# Editing a nanobody against a helical face of a GINS family protein

Helices that display greasy and charged side chains side by side pose a chemical problem: a binder must cover the hydrocarbon without stranding the charges. The target here is a DNA replication complex GINS family protein from Nitrosopumilaceae, and the binder is a nanobody (VHH).

Target sequence: MENIKELIEEINSRKPKDYEKMSIKEVSNELHKVMEFEQMIVKKIKLFEDDHQEPDLIKYAKMIYKKIIERETSLIQETYLKKIDSQYLNS

Starting nanobody: EVQLVESGGGLVQPGGSLRLSCVGSGRPLGDYVLGWYRQAPGQEPEFLARILLGGVLIYADSVKGRFTISRDLAKSTVYLQMDYLKPEDTAVYYCNAVNPREQTRAWGQGTQVTVSS

Folding the sequences together gives this model.
């Protein structure tokens, strides 16, 4: 079983992909993947918290994963919207 | 299928304020990126504001500081508060909902805003 320090390293190692090169469907799938990653993080943090691992590192992990998820999902959503607007926004 | 109905448009004097509402039905609005656009006659639609999944707010530079988007998910409603209105804000205003995971979107019918003395 991982510990909270290893989870923090996994979170901090994430890099955004080049979503501009992806199709609309691929960008939509990336959003699903980030949401699955978030759910996994939430479950692991809960396990480590229940295991009484270092409380300050738990608090830090909660802060950084929320920031990283917000940044990634915002980029993905803006890219998705840009792609659909460029194709079909004319009324 | 989500359906959107705008209201709150009308005639207002320059410098005035107006609050637009957009009521959604059929699906929970929390699953959607929610936005406001406007279109003046003979022009392309203009993005104004949106709320991303997760709650991040995005504004066009042209309305930043004057317009505020918000939502009340319990009432299935998204709002656009428009302050310091100018004649240049005259347009039909549309709300929009996009589900990027299901790759669906919906538009409201639009509501007219006219800013004139």
């Amino acid at each position: 079983m991982e510990n909270i320090k290893e989870l923090i390293e996994e979170i901090n190692s994430r890099k955004p992909k080049d979503y501009e090169k992806m199709s609309i469907k691929e960008v939509s799938n990336e959003l699903h993947k980030v949401m699955e990653f978030e759910q996994m993080i939430v479950k692991k943090i809960k396990l480590f918290e229940d295991d009484h691992q270092e409380p300050d590192l738990i608090k830090y992990a909660k802060m950084i994963y929320k920031k990283i998820i917000e940044r990634e999902t915002s980029l993905i959503q803006e890219t998705y919207l840009k792609k659909i607007d460029s194709q079909y926004l004319n009324s | 299928e989500v359906q959107l109905v705008e209201s709150g448009g009308g005639l207002v004097q320059p410098g005035g304020s107006l609050r637009l509402s957009c009521v959604g039905s059929g699906r929970p609005l929390g699953d959607y990126v929610l936005g406001w656009y406007r279109q003046a006659p003979g022009q392309e639609p203009e993005f104004l504001a949106r709320i991303l999944l997760g709650g991040v707010l995005i504004y066009a530079d042209s309305v930043k500081g004057r317009f505020t988007i918000s939502r009340d998910l319990a009432k299935s409603t998204v709002y656009l508060q428009m302050d310091y209105l100018k004649p240049e804000d005259t347009a039909v205003y549309y709300c929009n909902a996009v589900n990027p995971r299901e790759q669906t979107r919906a538009w409201g019918q639009g509501t007219q805003v006219t800013v004139s003395s």

Residues are numbered sequentially along each chain. Every structure and binding outcome here comes from computation, not experiment. Each variant is made from the best design so far and compared with it.

## R101->F

The nanobody's R101, in CDR3, lies against the target's L31, H32 and M35, and its backbone hydrogen-bonds to S28. Changing it to phenylalanine is predicted to boost binding, and the edit is kept.

F101 holds the three packing contacts but loses the hydrogen bond, while framework residue Y37 gains contact with the target's D85. A neutral ring probably suits this largely hydrophobic patch better than a charge does.

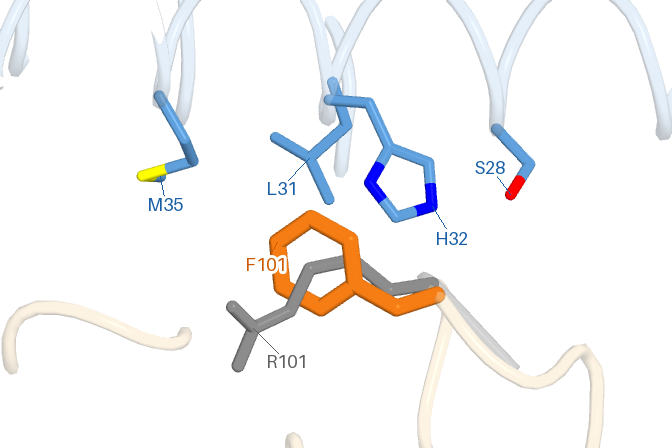
R101->F beside the target's S28, L31, H32 and M35, with the old side chain gray, the new one orange and target residues blue. Here and below, any dashes link polar atoms that lie close in one sampled model; the text goes by what most predictions agree on, which may be fewer bonds.

## F101->W

Tryptophan offers a larger ring system where F101 meets the target's L31, H32 and M35. The result is a large predicted loss, so F101 stays.

W101 touches the same residues, but the binder's R105 leaves the target's I84. The extra bulk may displace the loop.

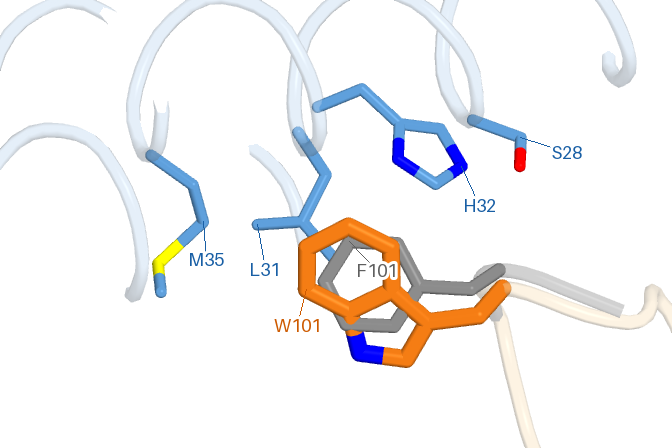
F101->W with the target's S28, L31, H32 and M35.

## V98->D

V98, also in CDR3, rests on the target's Y80, L81 and I84. Aspartate here is predicted to be helpful and is carried forward.

D98 touches only L81, while the binder's W107 now reaches the target's Y88. Trading hydrophobic contact for a charge is an unexpected way to gain, and the contacts do not explain it well.

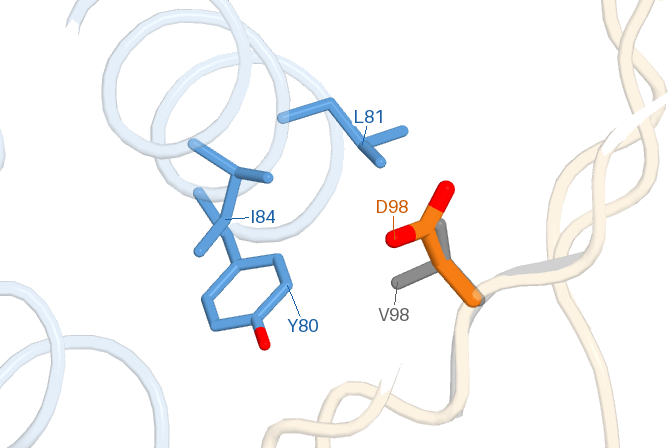
V98->D with the target's Y80, L81 and I84.

## R50->T

In CDR2, R50 packs against the target's L81 and forms a salt bridge with D85. With threonine in its place, the variant is expected to be a much weaker binder and is dropped.

No reliable pose emerges. Threonine is short and neutral, so it presumably cannot replace arginine's reach or charge.

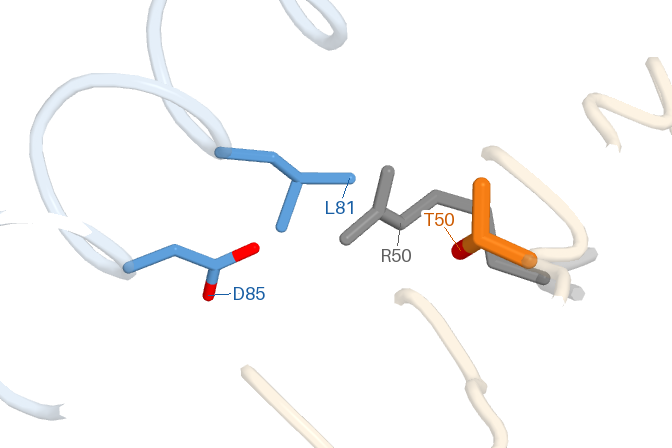
R50->T with the target's L81 and D85.

## L53->Q

L53, in CDR2, leans on the target's Q77 and hydrogen-bonds to it through the backbone. Glutamine is predicted to diminish binding, so leucine remains.

Q53 keeps both interactions and adds another hydrogen bond to Q77. The binder's V33, Y37 and F101 also gain contacts, though W107 loses the target's Y88. The loss has no clear explanation, but a new hydrogen bond may not repay the cost of removing polar groups from water.

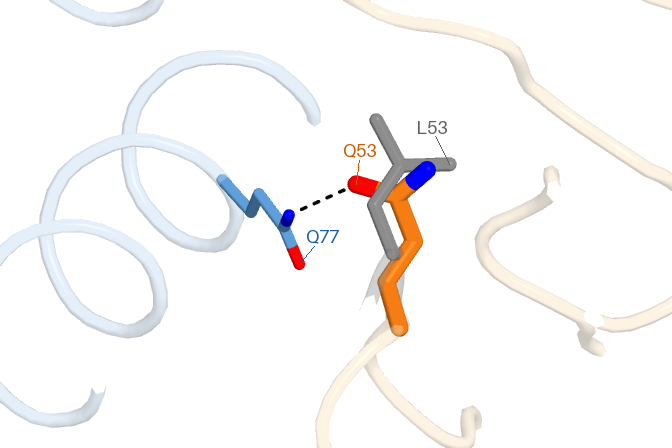
L53->Q with the target's Q77.

## P100->R

P100, in CDR3, sits against the target's L31 and Y80, with a backbone hydrogen bond to S28. Substituting arginine is predicted to be very harmful, and proline is retained.

The model cannot place this variant with confidence. Proline's compact ring probably both fills this spot and restrains the loop, jobs ill suited to a long, flexible side chain.

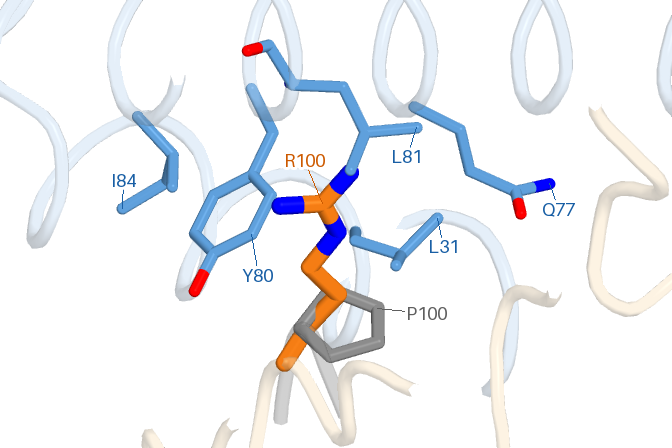
P100->R laid onto the earlier design's pose, with the target's L31, Q77, Y80, L81 and I84.

## F101->Y

Tyrosine adds a hydroxyl to the binder ring that covers the target's L31, H32 and M35. The edit is predicted to be harmless but brings no gain, so F101 stays.

Y101 makes the same contacts. Together with the tryptophan result, this suggests that a single six-membered ring fits, with or without the hydroxyl.

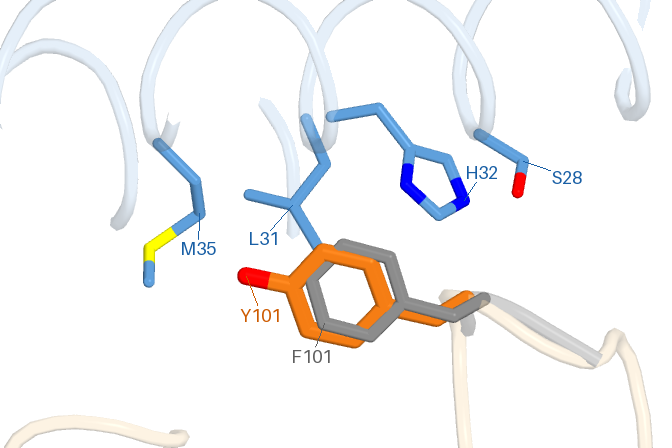
F101->Y with the target's S28, L31, H32 and M35.

## R50->H

Histidine replaces the binder arginine that contacts the target's L81 and pairs with D85. This is predicted to diminish binding sharply, and R50 is kept.

As with threonine, the pose is uncertain. Histidine is shorter than arginine and mostly uncharged at neutral pH, so it is probably a poor partner for D85.

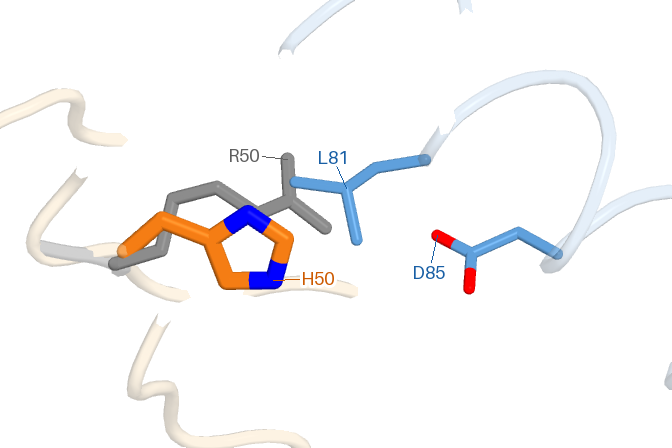
R50->H laid onto the earlier design's pose, with the target's L81 and D85.

## Q103->I

Q103, in CDR3, touches the target's S28 and Y80. Isoleucine brings a predicted gain, and this variant becomes the best design so far.

I103 keeps both contacts and adds the target's I24 and K25, although the binder's W107 loses Y88. The branched hydrocarbon likely settles against I24 and the nonpolar stem of K25 better than an amide can.

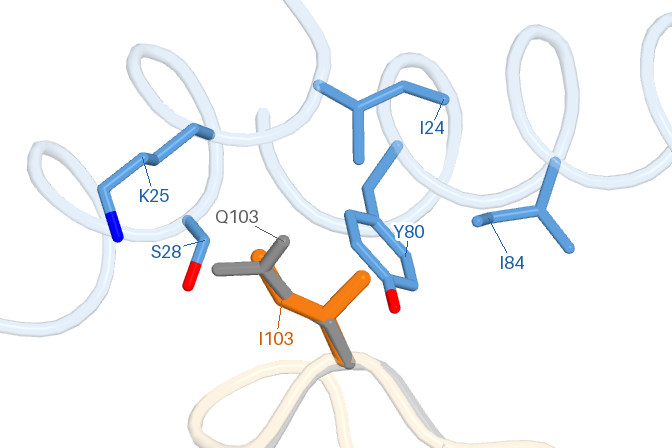
Q103->I with the target's I24, K25, S28, Y80 and I84.

## L52->V

L52, in CDR2, spans the target's S74 and Q77. The valine variant is expected to be a weaker binder and is set aside.

V52 touches Q77 alone. One carbon shorter, it apparently cannot reach S74.

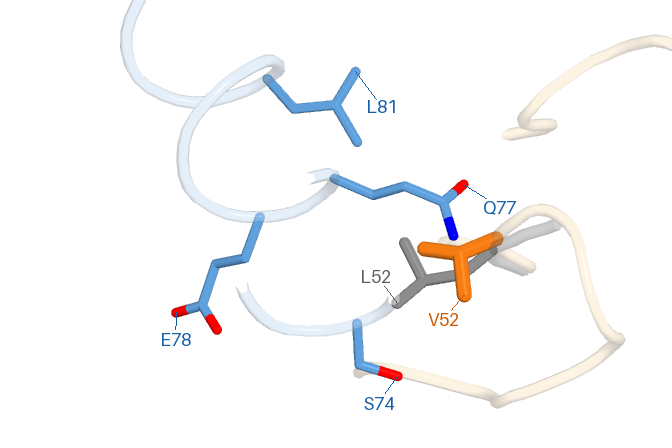
L52->V with the target's S74, Q77, E78 and L81.

## T104->Y

T104, in CDR3, only grazes the target's Y80. Tyrosine leaves predicted binding essentially unchanged and is not adopted.

Y104 makes just as little contact, though the binder's F101 gains a backbone hydrogen bond to the target's H32. This side chain seems too peripheral to matter much.

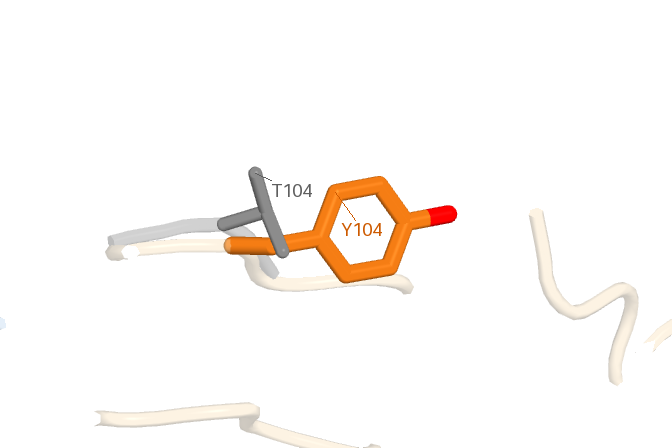
T104->Y, with no target residue close enough to be drawn.

## R105->H

In the best design so far, R105 of CDR3 lies along the target's I84 and Y88 and forms a salt bridge with D85. Histidine causes a large predicted loss, so arginine stays.

H105 retains only Y88. The binder's D98 and F101 pick up contacts, while I58 loses the target's E78. Giving up the salt bridge and the I84 packing probably outweighs those additions.

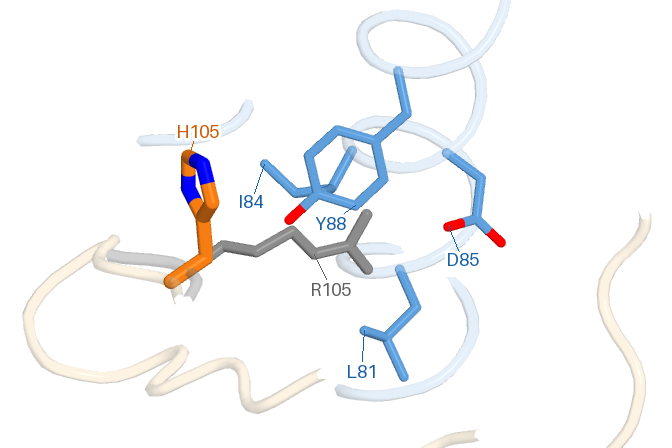
R105->H with the target's L81, I84, D85 and Y88.

## P100->S

Serine puts a small polar group where the binder's P100 meets the target's L31 and Y80 and hydrogen-bonds to S28. It is predicted to be strongly harmful and is discarded.

S100 preserves the backbone hydrogen bond and the Y80 contact but loses L31. Since both a large and a small replacement fare badly, proline's shape and rigidity likely matter.

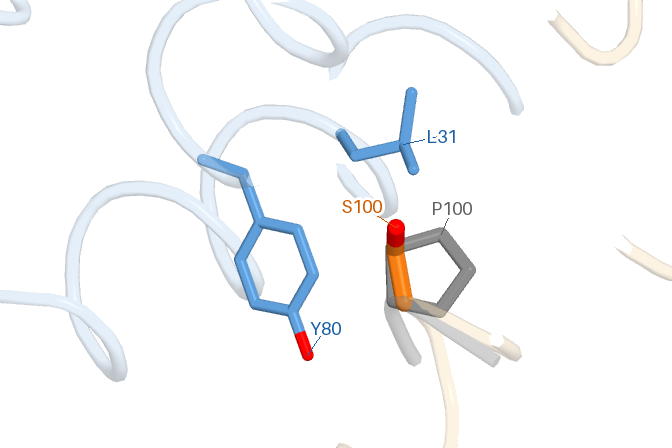
P100->S with the target's L31 and Y80.

## R105->L

Leucine offers pure hydrocarbon where the binder's R105 contacts the target's I84, Y88 and D85. The variant is expected to be a far weaker binder and is not kept.

L105, like histidine, touches only Y88. The binder's I58 again loses E78, and new hydrogen bonds from D98 and F101 to the target's Y80 and S28 do not compensate. Hydrophobicity alone seems insufficient without arginine's length and charge.

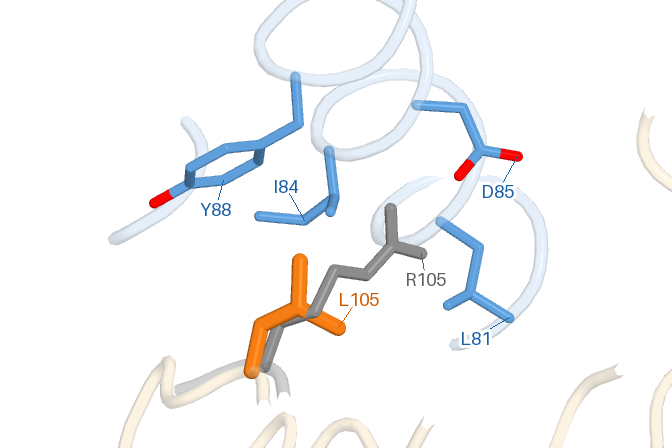
R105->L with the target's L81, I84, D85 and Y88.

## D98->T

The binder's D98 contacts only the target's L81. Threonine, neutral and shaped like the original valine, is predicted to diminish binding, so aspartate remains.

T98 regains the target's Y80, but the binder's I103 loses I24. Branching close to the backbone, which threonine shares with valine, may shift the loop unfavorably.

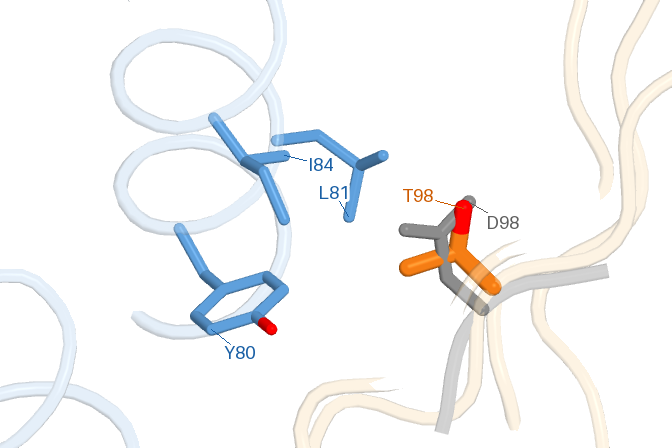
D98->T with the target's Y80, L81 and I84.

## D98->G

Glycine removes the binder side chain that meets the target's L81. The predicted loss is large, and D98 stays.

No dependable pose is found. Glycine may leave a gap and loosen CDR3, which suggests that aspartate contributes more than its sparse contacts reveal.

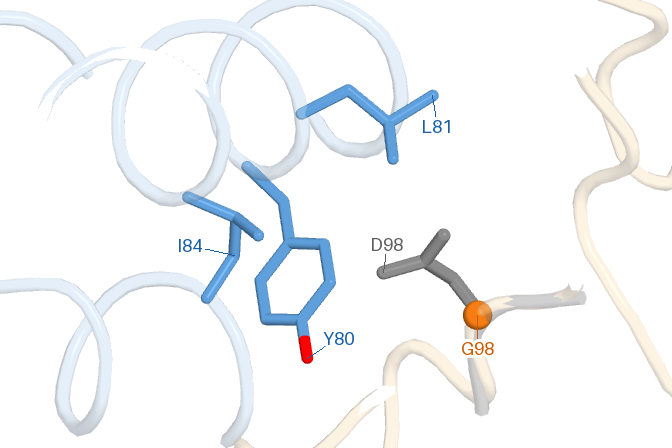
D98->G with the target's Y80, L81 and I84.

## L52->Y

Tyrosine enlarges the binder side chain that rests on the target's S74 and Q77. This edit is predicted to be harmful, and leucine is retained.

Y52 keeps both contacts and adds the target's E78 and L81, but the binder's I58 loses E78. The ring may crowd out its neighbor. With valine also predicted to be weaker, the position appears to prefer an intermediate size.

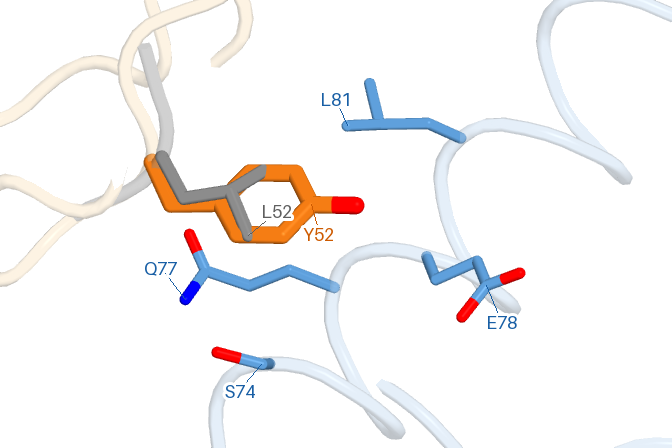
L52->Y with the target's S74, Q77, E78 and L81.

## R105->E

Glutamate reverses the charge of the binder's R105, which covers the target's I84 and Y88 and pairs with D85. It is predicted to diminish binding severely and is rejected.

The binding pose becomes uncertain. Placing a carboxylate near D85 probably turns attraction into repulsion.

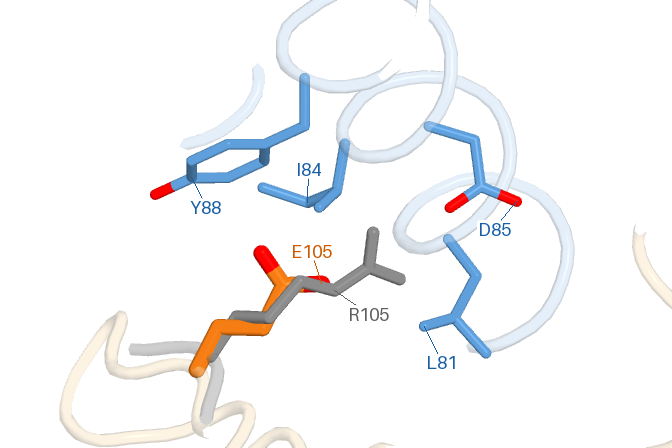
R105->E laid onto the earlier design's pose, with the target's L81, I84, D85 and Y88.

## The resulting design

The best design overall carries V98->D + R101->F + Q103->I, all in CDR3. It has a confidently modelled interface and is expected to be a much stronger binder than the starting nanobody.

Final sequence: EVQLVESGGGLVQPGGSLRLSCVGSGRPLGDYVLGWYRQAPGQEPEFLARILLGGVLIYADSVKGRFTISRDLAKSTVYLQMDYLKPEDTAVYYCNADNPFEITRAWGQGTQVTVSS

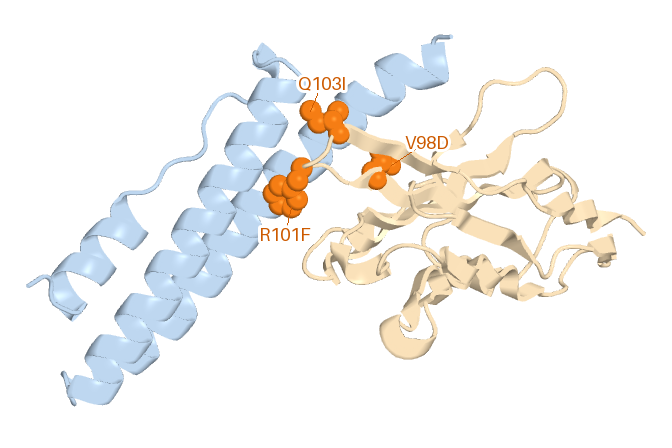
The whole final complex, with the target pale blue, the binder pale orange and the side chains that differ from the start as orange spheres.

## What this target wants from a binder

The predictions favor arginines at binder positions 50 and 105, both pairing with the target's D85 while packing against nearby nonpolar residues. They also favor proline at 100 against the target's L31 and Y80, phenylalanine or tyrosine at 101 over L31, H32 and M35, and isoleucine at 103 beside I24 and K25.

Aspartate does best among the residues tried at binder position 98, for reasons that remain unclear. Leucines at 52 and 53 are preferred around the target's Q77, while position 104 tolerates threonine or tyrosine.

The predictions argue against replacing either arginine or the proline, and against tryptophan at 101, glycine at 98, or a smaller or larger residue at 52. Extra contacts alone are a poor guide, since both Q53 and Y52 add them and are predicted to weaken binding.